The target is a bacterial NAD(P)H-dependent FMN reductase.

Target sequence: MPDRLRLALIIGTTGEGRFGDVLGRWLAGEAQQSGLFDVRVMGLNPPDSLPIQGRWDLSVEGVAAFRDQLAEADAFLVVTPEYNHGYPAGLKHAIDQTVREWAAKPVAFASYGGMSGGLRAVEQLRQVFVEMHAVNVREGLSFHGSSRTFGEDGQPLDLAATRAAAQVMFERMAWWGRALKAARGEAPYWG

Starting minibinder: RVILFFYEENDYEFMFPAFVNEDNEIEKTGVEVGYGDDYDEEEMEKLLEKGEKEFFEKLKEKLS

A model of the two together, with the target as the first chain:
């Protein structure tokens, strides 16, 4: 059996116990059970007061640890709301602390946010990840309307259809992830 | 596992998650709030308090 890819599942909101945590927890379980990934869930912990000057107010160790976890990953799944037609500021701040950790690796998105399902935020993030040399996966998930897309048992109300769509996304992520991992093993991306 | 409680009143929608371990111990809780164009912070805070009270009451029953 092929080795599992290391998936970093990034919850793109600040704070704990929000819908992003609910969705991220469900996706992590589905990704792990797919047999394709070893999943690491990564949250963002920006301070309540954002630094005006320079880098995110994380200790050097906090930034280094975040970057090390990204560097270990073979693939990324970003869970994000749509705030004000865009993605959360904290998510951009976290990306801005990185250098090469995303390069030659696939990134996929799972989004939420009212009627748009977060799709405007995703389209803006795709451009950001192009700059980071990541490969955008075409397949993604979007959750439209309210948090009532999930039931009281913490699972999507339309479980069968949502699980099927997630599996397609995971398979595409793994296809890109394996191809790009092999390419990096044959020749370093940066030469 | 995750348990969700939903509370709606007027144009406010609240979702209260509880993240529970295998021993039925609460690891964390939270809230997600949705609202319409007529947002009133004082009304939201009152409804949040009301919904939160119901959430913990129902969570206690479910975990007992």
């Amino acid at each position: 059996m092929p080795d599992r890819l290391r998936l970093a599942l990034i919850i793109g909101t600040t704070g704990e116990g929000r819908f992003g945590d609910v969705l991220g927890r469900w996706l992590a379980g589905e990704a792990q059970q797919s047999g394709l990934f070893d999943v690491r869930v990564m949250g963002l912990n920006p301070p309540d007061s954002l630094p005006i000057q320079g880098r995110w107010d994380l200790s050097v160790e906090g930034v280094a640890a975040f970057r090390d976890q990204l560097a270990e990953a073979d693939a990324f799944l970003v869970v994000t709301p749509e705030y004000n037609h865009g993605y959360p500021a904290g998510l951009k701040h976290a990306i801005d602390q990185t250098v090469r950790e995303w390069a030659a690796k696939p990134v996929a998105f799972a989004s939420y946010g009212g009627m748009s399902g977060g799709l405007r935020a995703v389209e803006q993030l795709r451009q950001v990840f192009v700059e980071m040399h990541a490969v955008n996966v075409r397949e993604g998930l979007s959750f439209h309307g309210s948090s009532r897309t999930f039931g009281e048992d913490g699972q999507p109300l339309d479980l069968a259809a949502t699980r099927a769509a997630a599996q397609v996304m995971f398979e595409r992520m793994a296809w890109w992830g394996r191809a790009l991992k092999a390419a990096r093993g044959e020749a370093p991306y940066w030469g | 596992r995750v348990i969700l409680f939903f509370y709606e009143e007027n144009d406010y929608e609240f979702m209260f998650p509880a993240f529970v371990n295998e021993d039925n111990e609460i690891e964390k809780t939270g809230v997600e709030v949705g609202y319409g164009d007529d947002y009133d912070e004082e009304e939201m805070e009152k409804l949040l308090e009301k919904g939160e009270k119901e959430f913990f009451e129902k969570l206690k029953e479910k975990l007992s």

Nothing here was measured: all structures and all effects on binding are a model's predictions.

## Mutant 1

The binder receives Phe6Ile/Met15Leu/Phe19Val/Glu32Gln. Phe6, on strand 1, rests against target Arg148, Gly151 and Glu152. On strand 2, Met15 touches target Phe19 and Ser147, and the binder's own Phe19 covers target Asp21, Val22 and Arg25. Glu32, on strand 3, forms a salt bridge with target Arg18 and lies against target Phe19, hydrogen-bonding to its backbone.

Carrying these mutations, the binder is predicted to attach far less firmly. No reliable complex emerges, and the starting design remains the incumbent. Lost aromatic surface and a lost charge may both contribute.

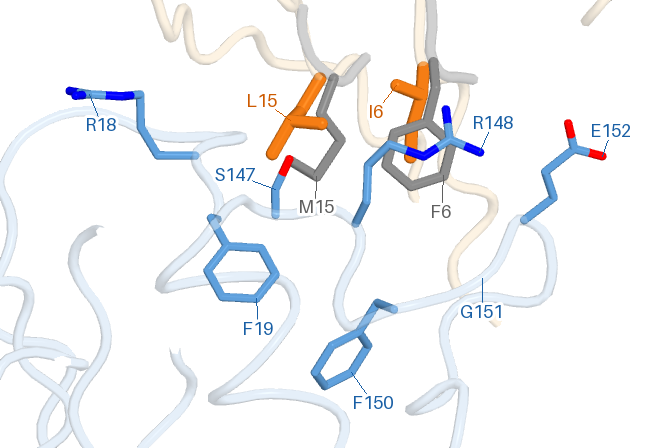
Phe6Ile and Met15Leu, overlaid on the incumbent's pose near target Phe19, Ser147 and Arg148, with old side chains gray, new ones orange and target residues blue. Each close-up shows one of several predicted models, with close polar atoms joined by dashes; only those that persist from model to model count as bonds in the text.

## Mutant 2

In Leu4Pro/Phe6Leu/Glu32Tyr, the newly varied residue is Leu4 on strand 1. It nestles among target Val22, Phe150, Gly151, Glu152 and Gly154, and its backbone hydrogen-bonds to that of Glu152.

Predicted binding goes down sharply, and the incumbent stays. The binder has no dependable placement. Proline lacks an amide hydrogen and distorts strands, so it may disrupt the backbone pairing, although the accompanying mutations could matter as much.

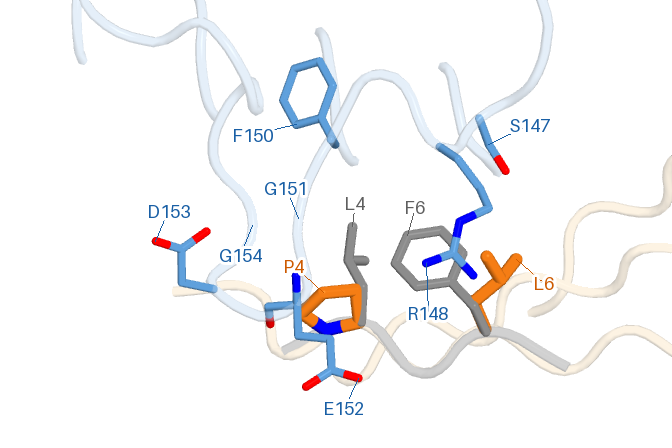
Leu4Pro and Phe6Leu, overlaid on the incumbent's pose beside target Arg148 and Phe150 to Gly154.

## Mutant 3

Val2Leu/Glu32Leu lengthens a strand 1 side chain that touches target Val22 and Gly154, and replaces the acid paired with target Arg18.

The model expects this combination to worsen binding greatly, and it is dropped. The binding mode becomes uncertain. Leucine at position 32 can supply neither a charge nor a side-chain hydrogen bond, a plausible cost that cannot be separated from that of Val2Leu.

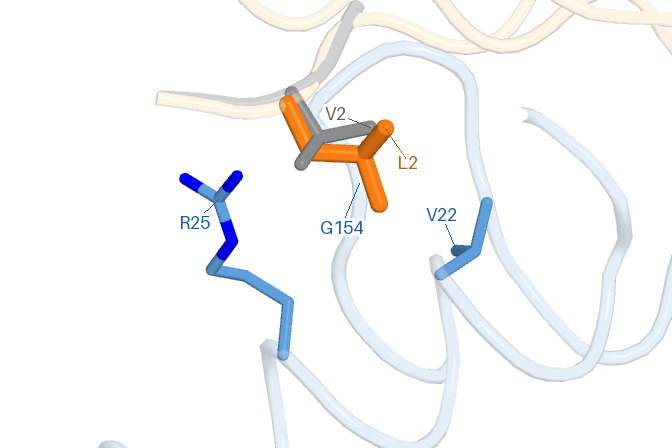
Val2Leu, overlaid on the incumbent's pose near target Val22, Arg25 and Gly154.

## Mutant 4

Glu13Arg/Met15Gln alters strand 2, where Glu13 only grazes target Ser146 and Met15 lies against target Phe19 and Ser147.

In our computational screen, the pair is predicted to weaken binding severely and is discarded. No trustworthy complex is found. The new arginine may be repelled by target Arg148, while glutamine probably suits the phenyl ring of target Phe19 less well than methionine does.

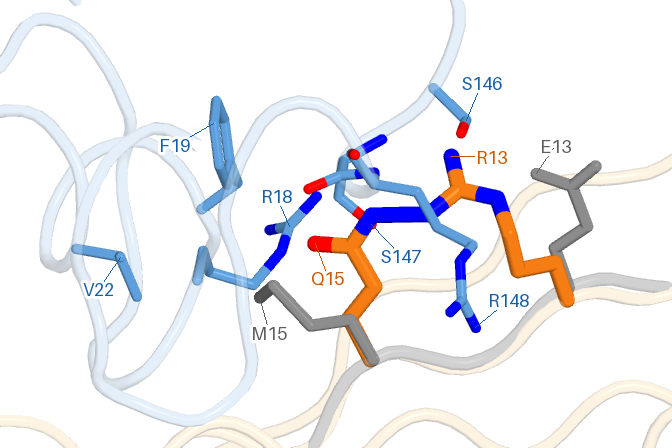
Glu13Arg and Met15Gln, overlaid on the incumbent's pose near target Phe19, Ser146, Ser147 and Arg148.

## Mutant 5

Leu4Phe/Met15Leu/Gly30Met changes the residues facing target Phe150 and Phe19, and adds a side chain to Gly30 on strand 3, which skims target Glu16 and Gly17.

Introduced into the incumbent, the set produces a large predicted loss in binding and is not kept. The model cannot place this mutant with confidence. All the new side chains are hydrophobic, which suggests that shape and available room matter more than greasiness.

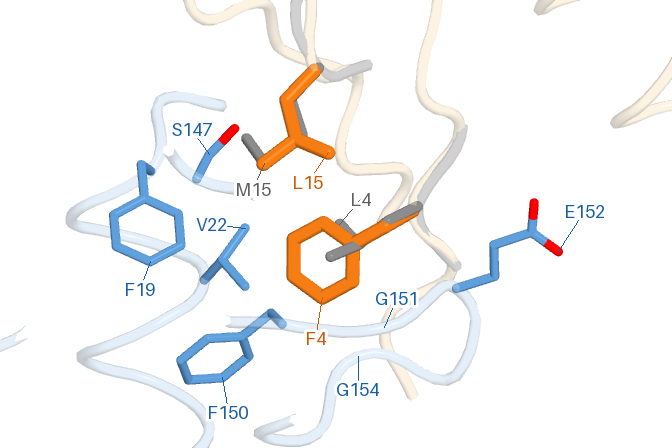
Leu4Phe and Met15Leu, overlaid on the incumbent's pose near target Phe19, Val22 and Phe150.

## Mutant 6

Phe6Leu/Glu27Phe/Gly30Ile/Glu32Asn removes the ring beside target Gly151, enlarges Gly30, and replaces Glu27 and Glu32, the strand 3 acids paired with target Arg25 and Arg18 respectively.

With these mutations, the binder is expected to hold the target far less firmly, so the incumbent stands. No convincing arrangement is found. Stripping acids from an arginine-bearing surface is a likely cost, though no single mutation can be blamed.

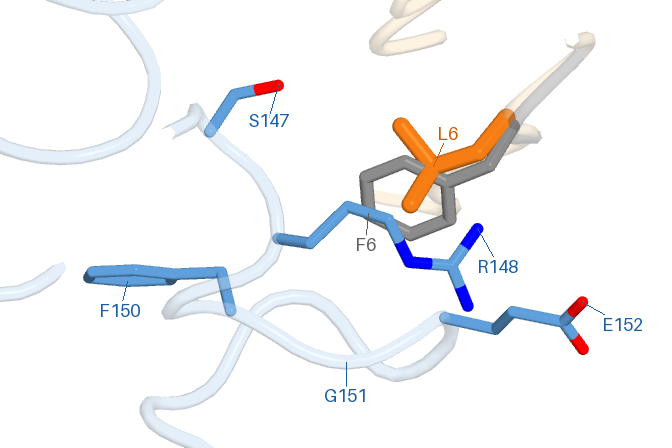
Phe6Leu, overlaid on the incumbent's pose near target Arg148, Gly151 and Glu152.

## Mutant 7

Val2Leu/Leu4Val/Gly30Phe swaps the strand 1 residues that share target Val22 and Gly154, and places a ring at the glycine near target Gly17.

Computed binding falls steeply, and the mutant is set aside. Its position on the target is unresolved. Valine may fall short of the surface that Leu4 fills, and phenylalanine may not fit at position 30.

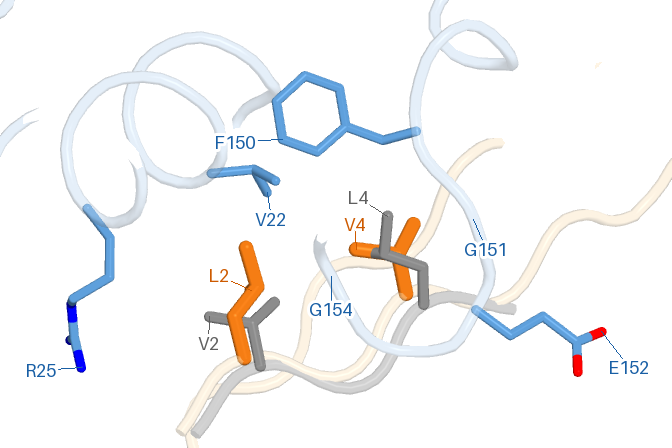
Val2Leu and Leu4Val, overlaid on the incumbent's pose near target Val22, Phe150 and Gly154.

## Mutant 8

Consider Val2Gln/Ile3Trp/Phe19Trp/Gly34Glu. Val2 touches target Val22 and Gly154, Ile3 brushes target Glu152, and binder Phe19 covers target Asp21, Val22 and Arg25. Gly34 has no lasting partner.

The combination improves predicted binding and becomes the incumbent. Gln2 keeps valine's contacts and adds hydrogen bonds to the backbone of target Val22 and Gly154. Trp3 lies against target Glu152 and hydrogen-bonds to its backbone, Trp19 extends its reach to target Gly17, and Glu34 finds no steady partner. Elsewhere, Glu13 pairs with target Arg148, Met15 reaches target Val22 and Lys28 meets target Glu16, while Leu4 loses its packing against target Glu152. Broader rings and added hydrogen bonds probably share the credit.

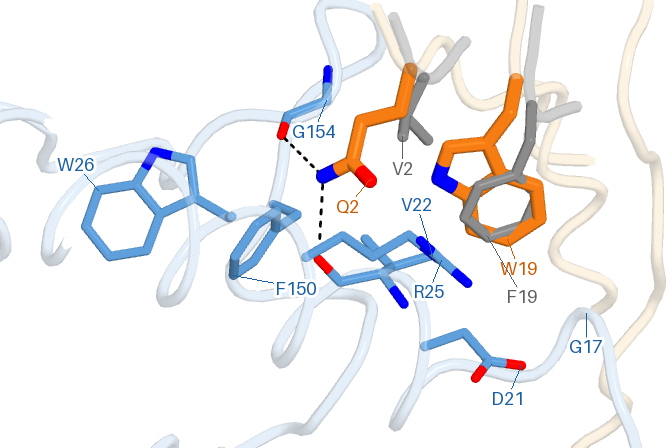
Val2Gln and Phe19Trp with target Gly17, Asp21, Val22, Arg25 and Gly154.

## Mutant 9

Pro17Val/Lys28Asp/Val31Phe spans strands 2 and 3. Pro17 touches target Gly17 and Val22. Lys28 forms a salt bridge with target Glu16 but sits near the like charge of target Arg25, and Val31 pairs its backbone with target Gly17.

The screen predicts stronger binding, and these mutations are carried forward. Val17 retains the contact with target Val22, Asp28 forms a salt bridge with target Arg18, and the backbone of Phe31 now pairs with that arginine's backbone. Leu4 gains packing against target Gly151 and Glu152, Glu8 pairs with target Arg148, and Trp19 leaves target Gly17. The charge reversal plausibly trades repulsion for attraction, and valine may suit the strand better than proline, but neither is tested alone.

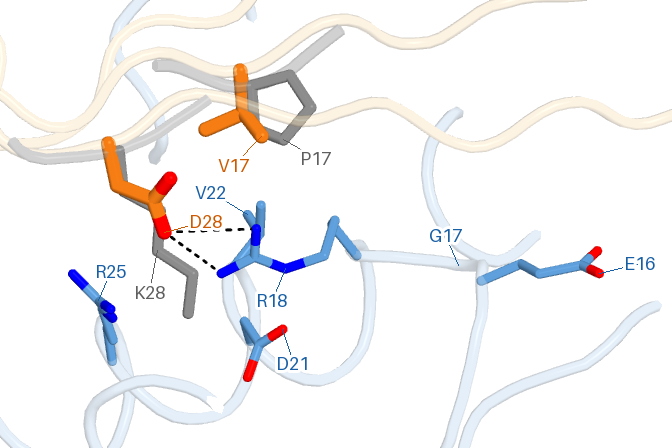
Pro17Val and Lys28Asp with target Glu16, Arg18, Val22 and Arg25.

## Mutant 10

Gly30Asp/Glu32Asp alters strand 3. Gly30 now lightly touches target Arg18, while Glu32 rests on target Gly17 and Phe19 and hydrogen-bonds to the backbone of Arg18 and Phe19.

In the incumbent, the pair produces a large computed loss in binding and is rejected. Asp30 lands near target Asp21, and Asp32 keeps only the Gly17 contact and the hydrogen bond to Phe19. Trp19 and Asp28 lose target Arg18, and Glu8 loses target Arg148. Repulsion between Asp30 and target Asp21 may unsettle this edge of the interface.

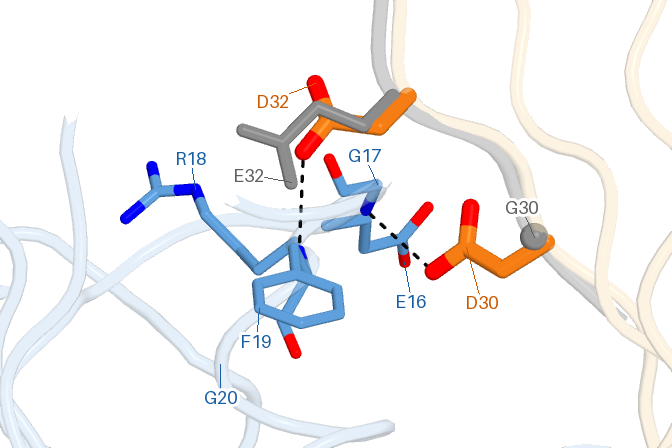
Gly30Asp and Glu32Asp with target Gly17, Arg18 and Phe19.

## Mutant 11

Glu13Ile/Glu34Ala removes the acid paired with target Arg148 and another, on strand 3, that only skirts target Ser146.

So modified, the binder is predicted to attach much less firmly, and the incumbent is retained. No credible complex is obtained. Losing the Glu13 salt bridge is the likelier cause, consistent with Mutant 4, although Glu34Ala may contribute.

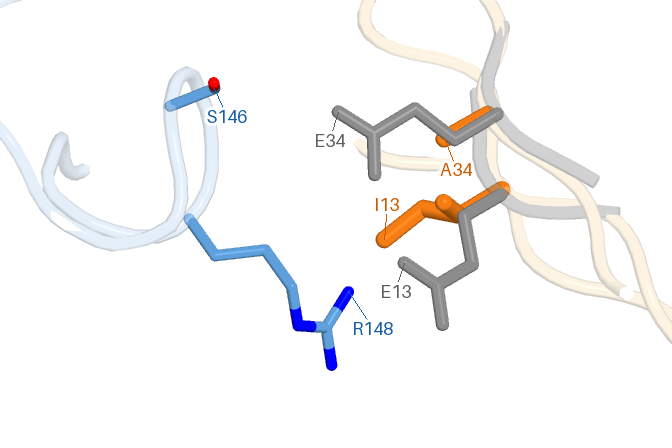
Glu13Ile and Glu34Ala, overlaid on the incumbent's pose near target Ser146 and Arg148.

## Mutant 12

Leu4Ile/Glu8Gln/Gly30Asn/Glu34Asp reshapes the leucine between target Val22 and Phe150, neutralizes a strand 1 partner of target Arg148, and changes the marginal contacts with target Arg18 and Ser146.

Modelled binding goes down markedly, leaving the incumbent in place. Ile4 keeps the backbone bond to target Glu152 but loses Val22 and Gly151. Gln8 and Asn30 have no steady partners, though Asp34 pairs with target Arg148. Trp3 slips off target Glu152, and Trp19 and Asp28 off target Arg18. The new salt bridge apparently cannot offset these losses, and isoleucine's earlier branch may fit poorly.

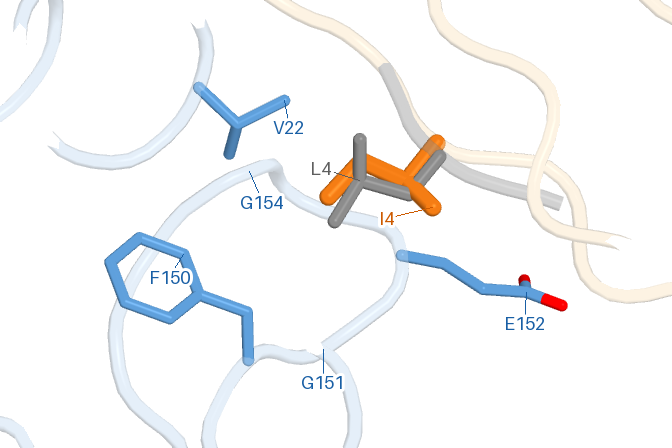
Leu4Ile with target Val22, Phe150, Gly151, Glu152 and Gly154.

## Mutant 13

Take Phe6Trp/Glu8Asp/Met15Gln. Phe6 now lies against target Ser147, Phe150, Gly151 and Glu152, Glu8 pairs with target Arg148, and Met15 touches target Phe19, Val22 and Ser147.

The set is expected to worsen binding substantially and is not adopted. Asp8 preserves the salt bridge, but Trp6 exchanges target Ser147 and Phe150 for Arg148, and Gln15 retains only Ser147. Lost hydrophobic contact is the probable explanation.

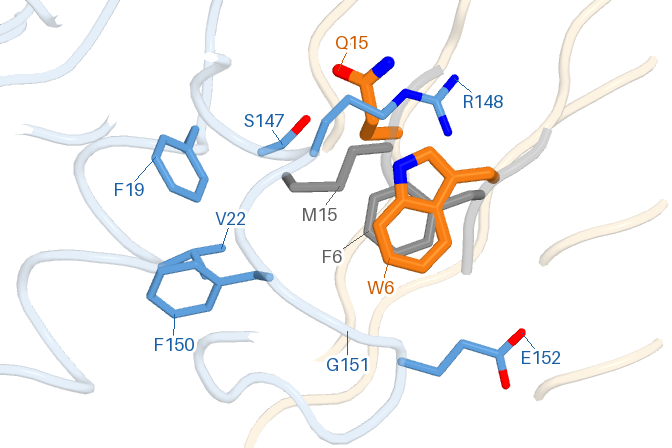
Phe6Trp and Met15Gln with target Phe19, Val22, Ser147, Arg148 and Phe150.

## Mutant 14

Glu32Asp/Glu49Lys shortens the acid that engages target Gly17, Arg18 and Phe19, and reverses a charge on the binder's helix that has no steady contact with the target.

Our screen predicts that the pair strengthens binding, making this the incumbent. Asp32 keeps all of glutamate's contacts, Lys49 makes no lasting ones, and Glu8 loses its salt bridge with target Arg148. These contacts do not explain the gain. The tolerance of Asp32 does, however, point to Gly30Asp as the likelier liability in Mutant 10.

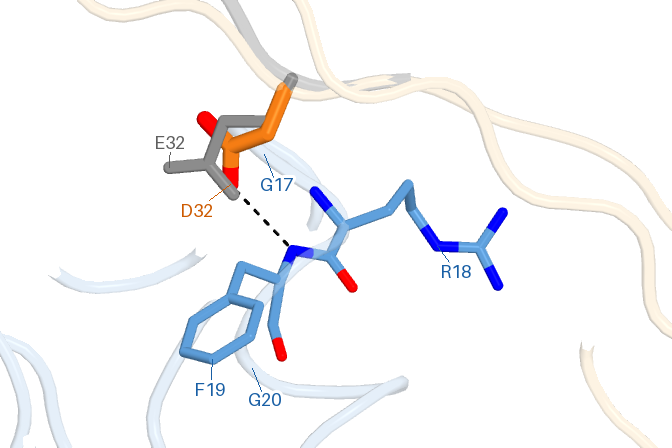
Glu32Asp with target Gly17, Arg18, Phe19 and Gly20.

## Mutant 15

Gln2Val/Trp3Ile restores the starting residues at these positions. Gln2 hydrogen-bonds to the backbone of target Val22 and Gly154, and Trp3 rests on target Glu152.

Introduced into the incumbent, the reversion produces a predicted loss in binding and is not kept. Val2 touches only target Gly154, without the hydrogen bonds, and Ile3 scarcely reaches Glu152. This supports a contribution from Gln2 and Trp3 as a pair, without separating them.

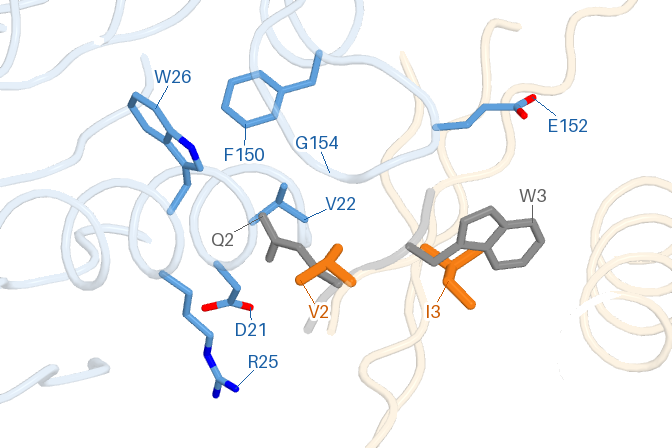
Gln2Val and Trp3Ile with target Val22, Glu152 and Gly154.

## Mutant 16

Leu4Val/Phe6His/Glu8Met/Asp28Asn changes the residues lying along target Gly151 and Glu152, the now unpaired Glu8, and the acid bridging to target Arg18.

Carrying this set, the binder is predicted to attach far less firmly, and the incumbent stays. The model finds no reliable docking arrangement. Reduced hydrophobic contact on strand 1 and the missing charge at position 28 are plausible causes.

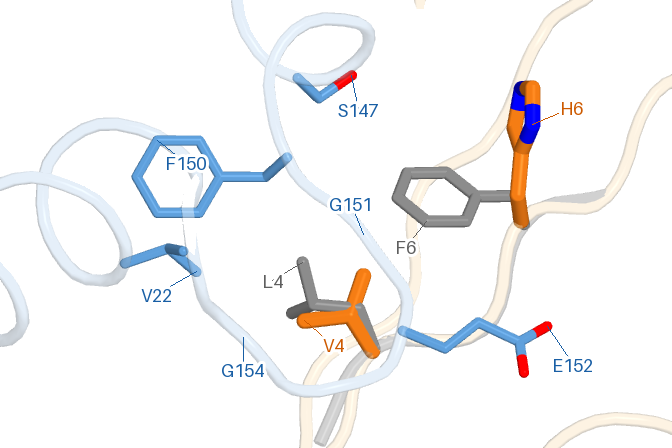
Leu4Val and Phe6His, overlaid on the incumbent's pose near target Val22, Phe150, Gly151 and Glu152.

## What the predictions favor

The best design is Mutant 14, which carries Val2Gln/Ile3Trp/Pro17Val/Phe19Trp/Lys28Asp/Val31Phe/Glu32Asp/Gly34Glu/Glu49Lys. Its interface is modelled with confidence, and its predicted binding is far better than that of the starting design.

Final sequence: RQWLFFYEENDYEFMFVAWVNEDNEIEDTGFDVEYGDDYDEEEMEKLLKKGEKEFFEKLKEKLS

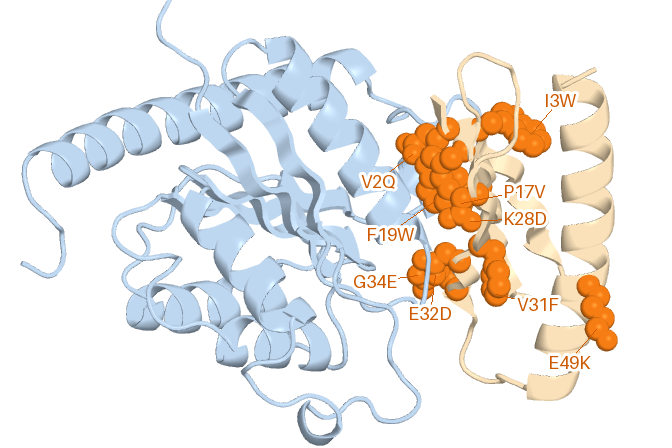
The final complex, with the target pale blue, the binder pale orange and side chains that differ from the start as orange spheres.

The predictions favor a binder that hydrogen-bonds to the target's backbone on both sides of a hydrophobic patch. On one side, Leu4 pairs with target Glu152, supported by a polar amide at position 2 and a large ring at position 3. On the other, Thr29, Phe31 and Asp32 engage the backbone around target Arg18. Between them, Leu4, Met15, Val17 and Trp19 cover target Val22, with Met15 also reaching target Phe19 and Phe6 lying along target Gly151. Acids are favored at positions 13 and 28, facing target Arg148 and Arg18, and at position 32.

The predictions argue against replacing Leu4, Phe6 or Met15, giving Gly30 a side chain, or removing the acid at position 13, 28 or 32. Because every mutant combines mutations, these preferences are inferences about individual positions.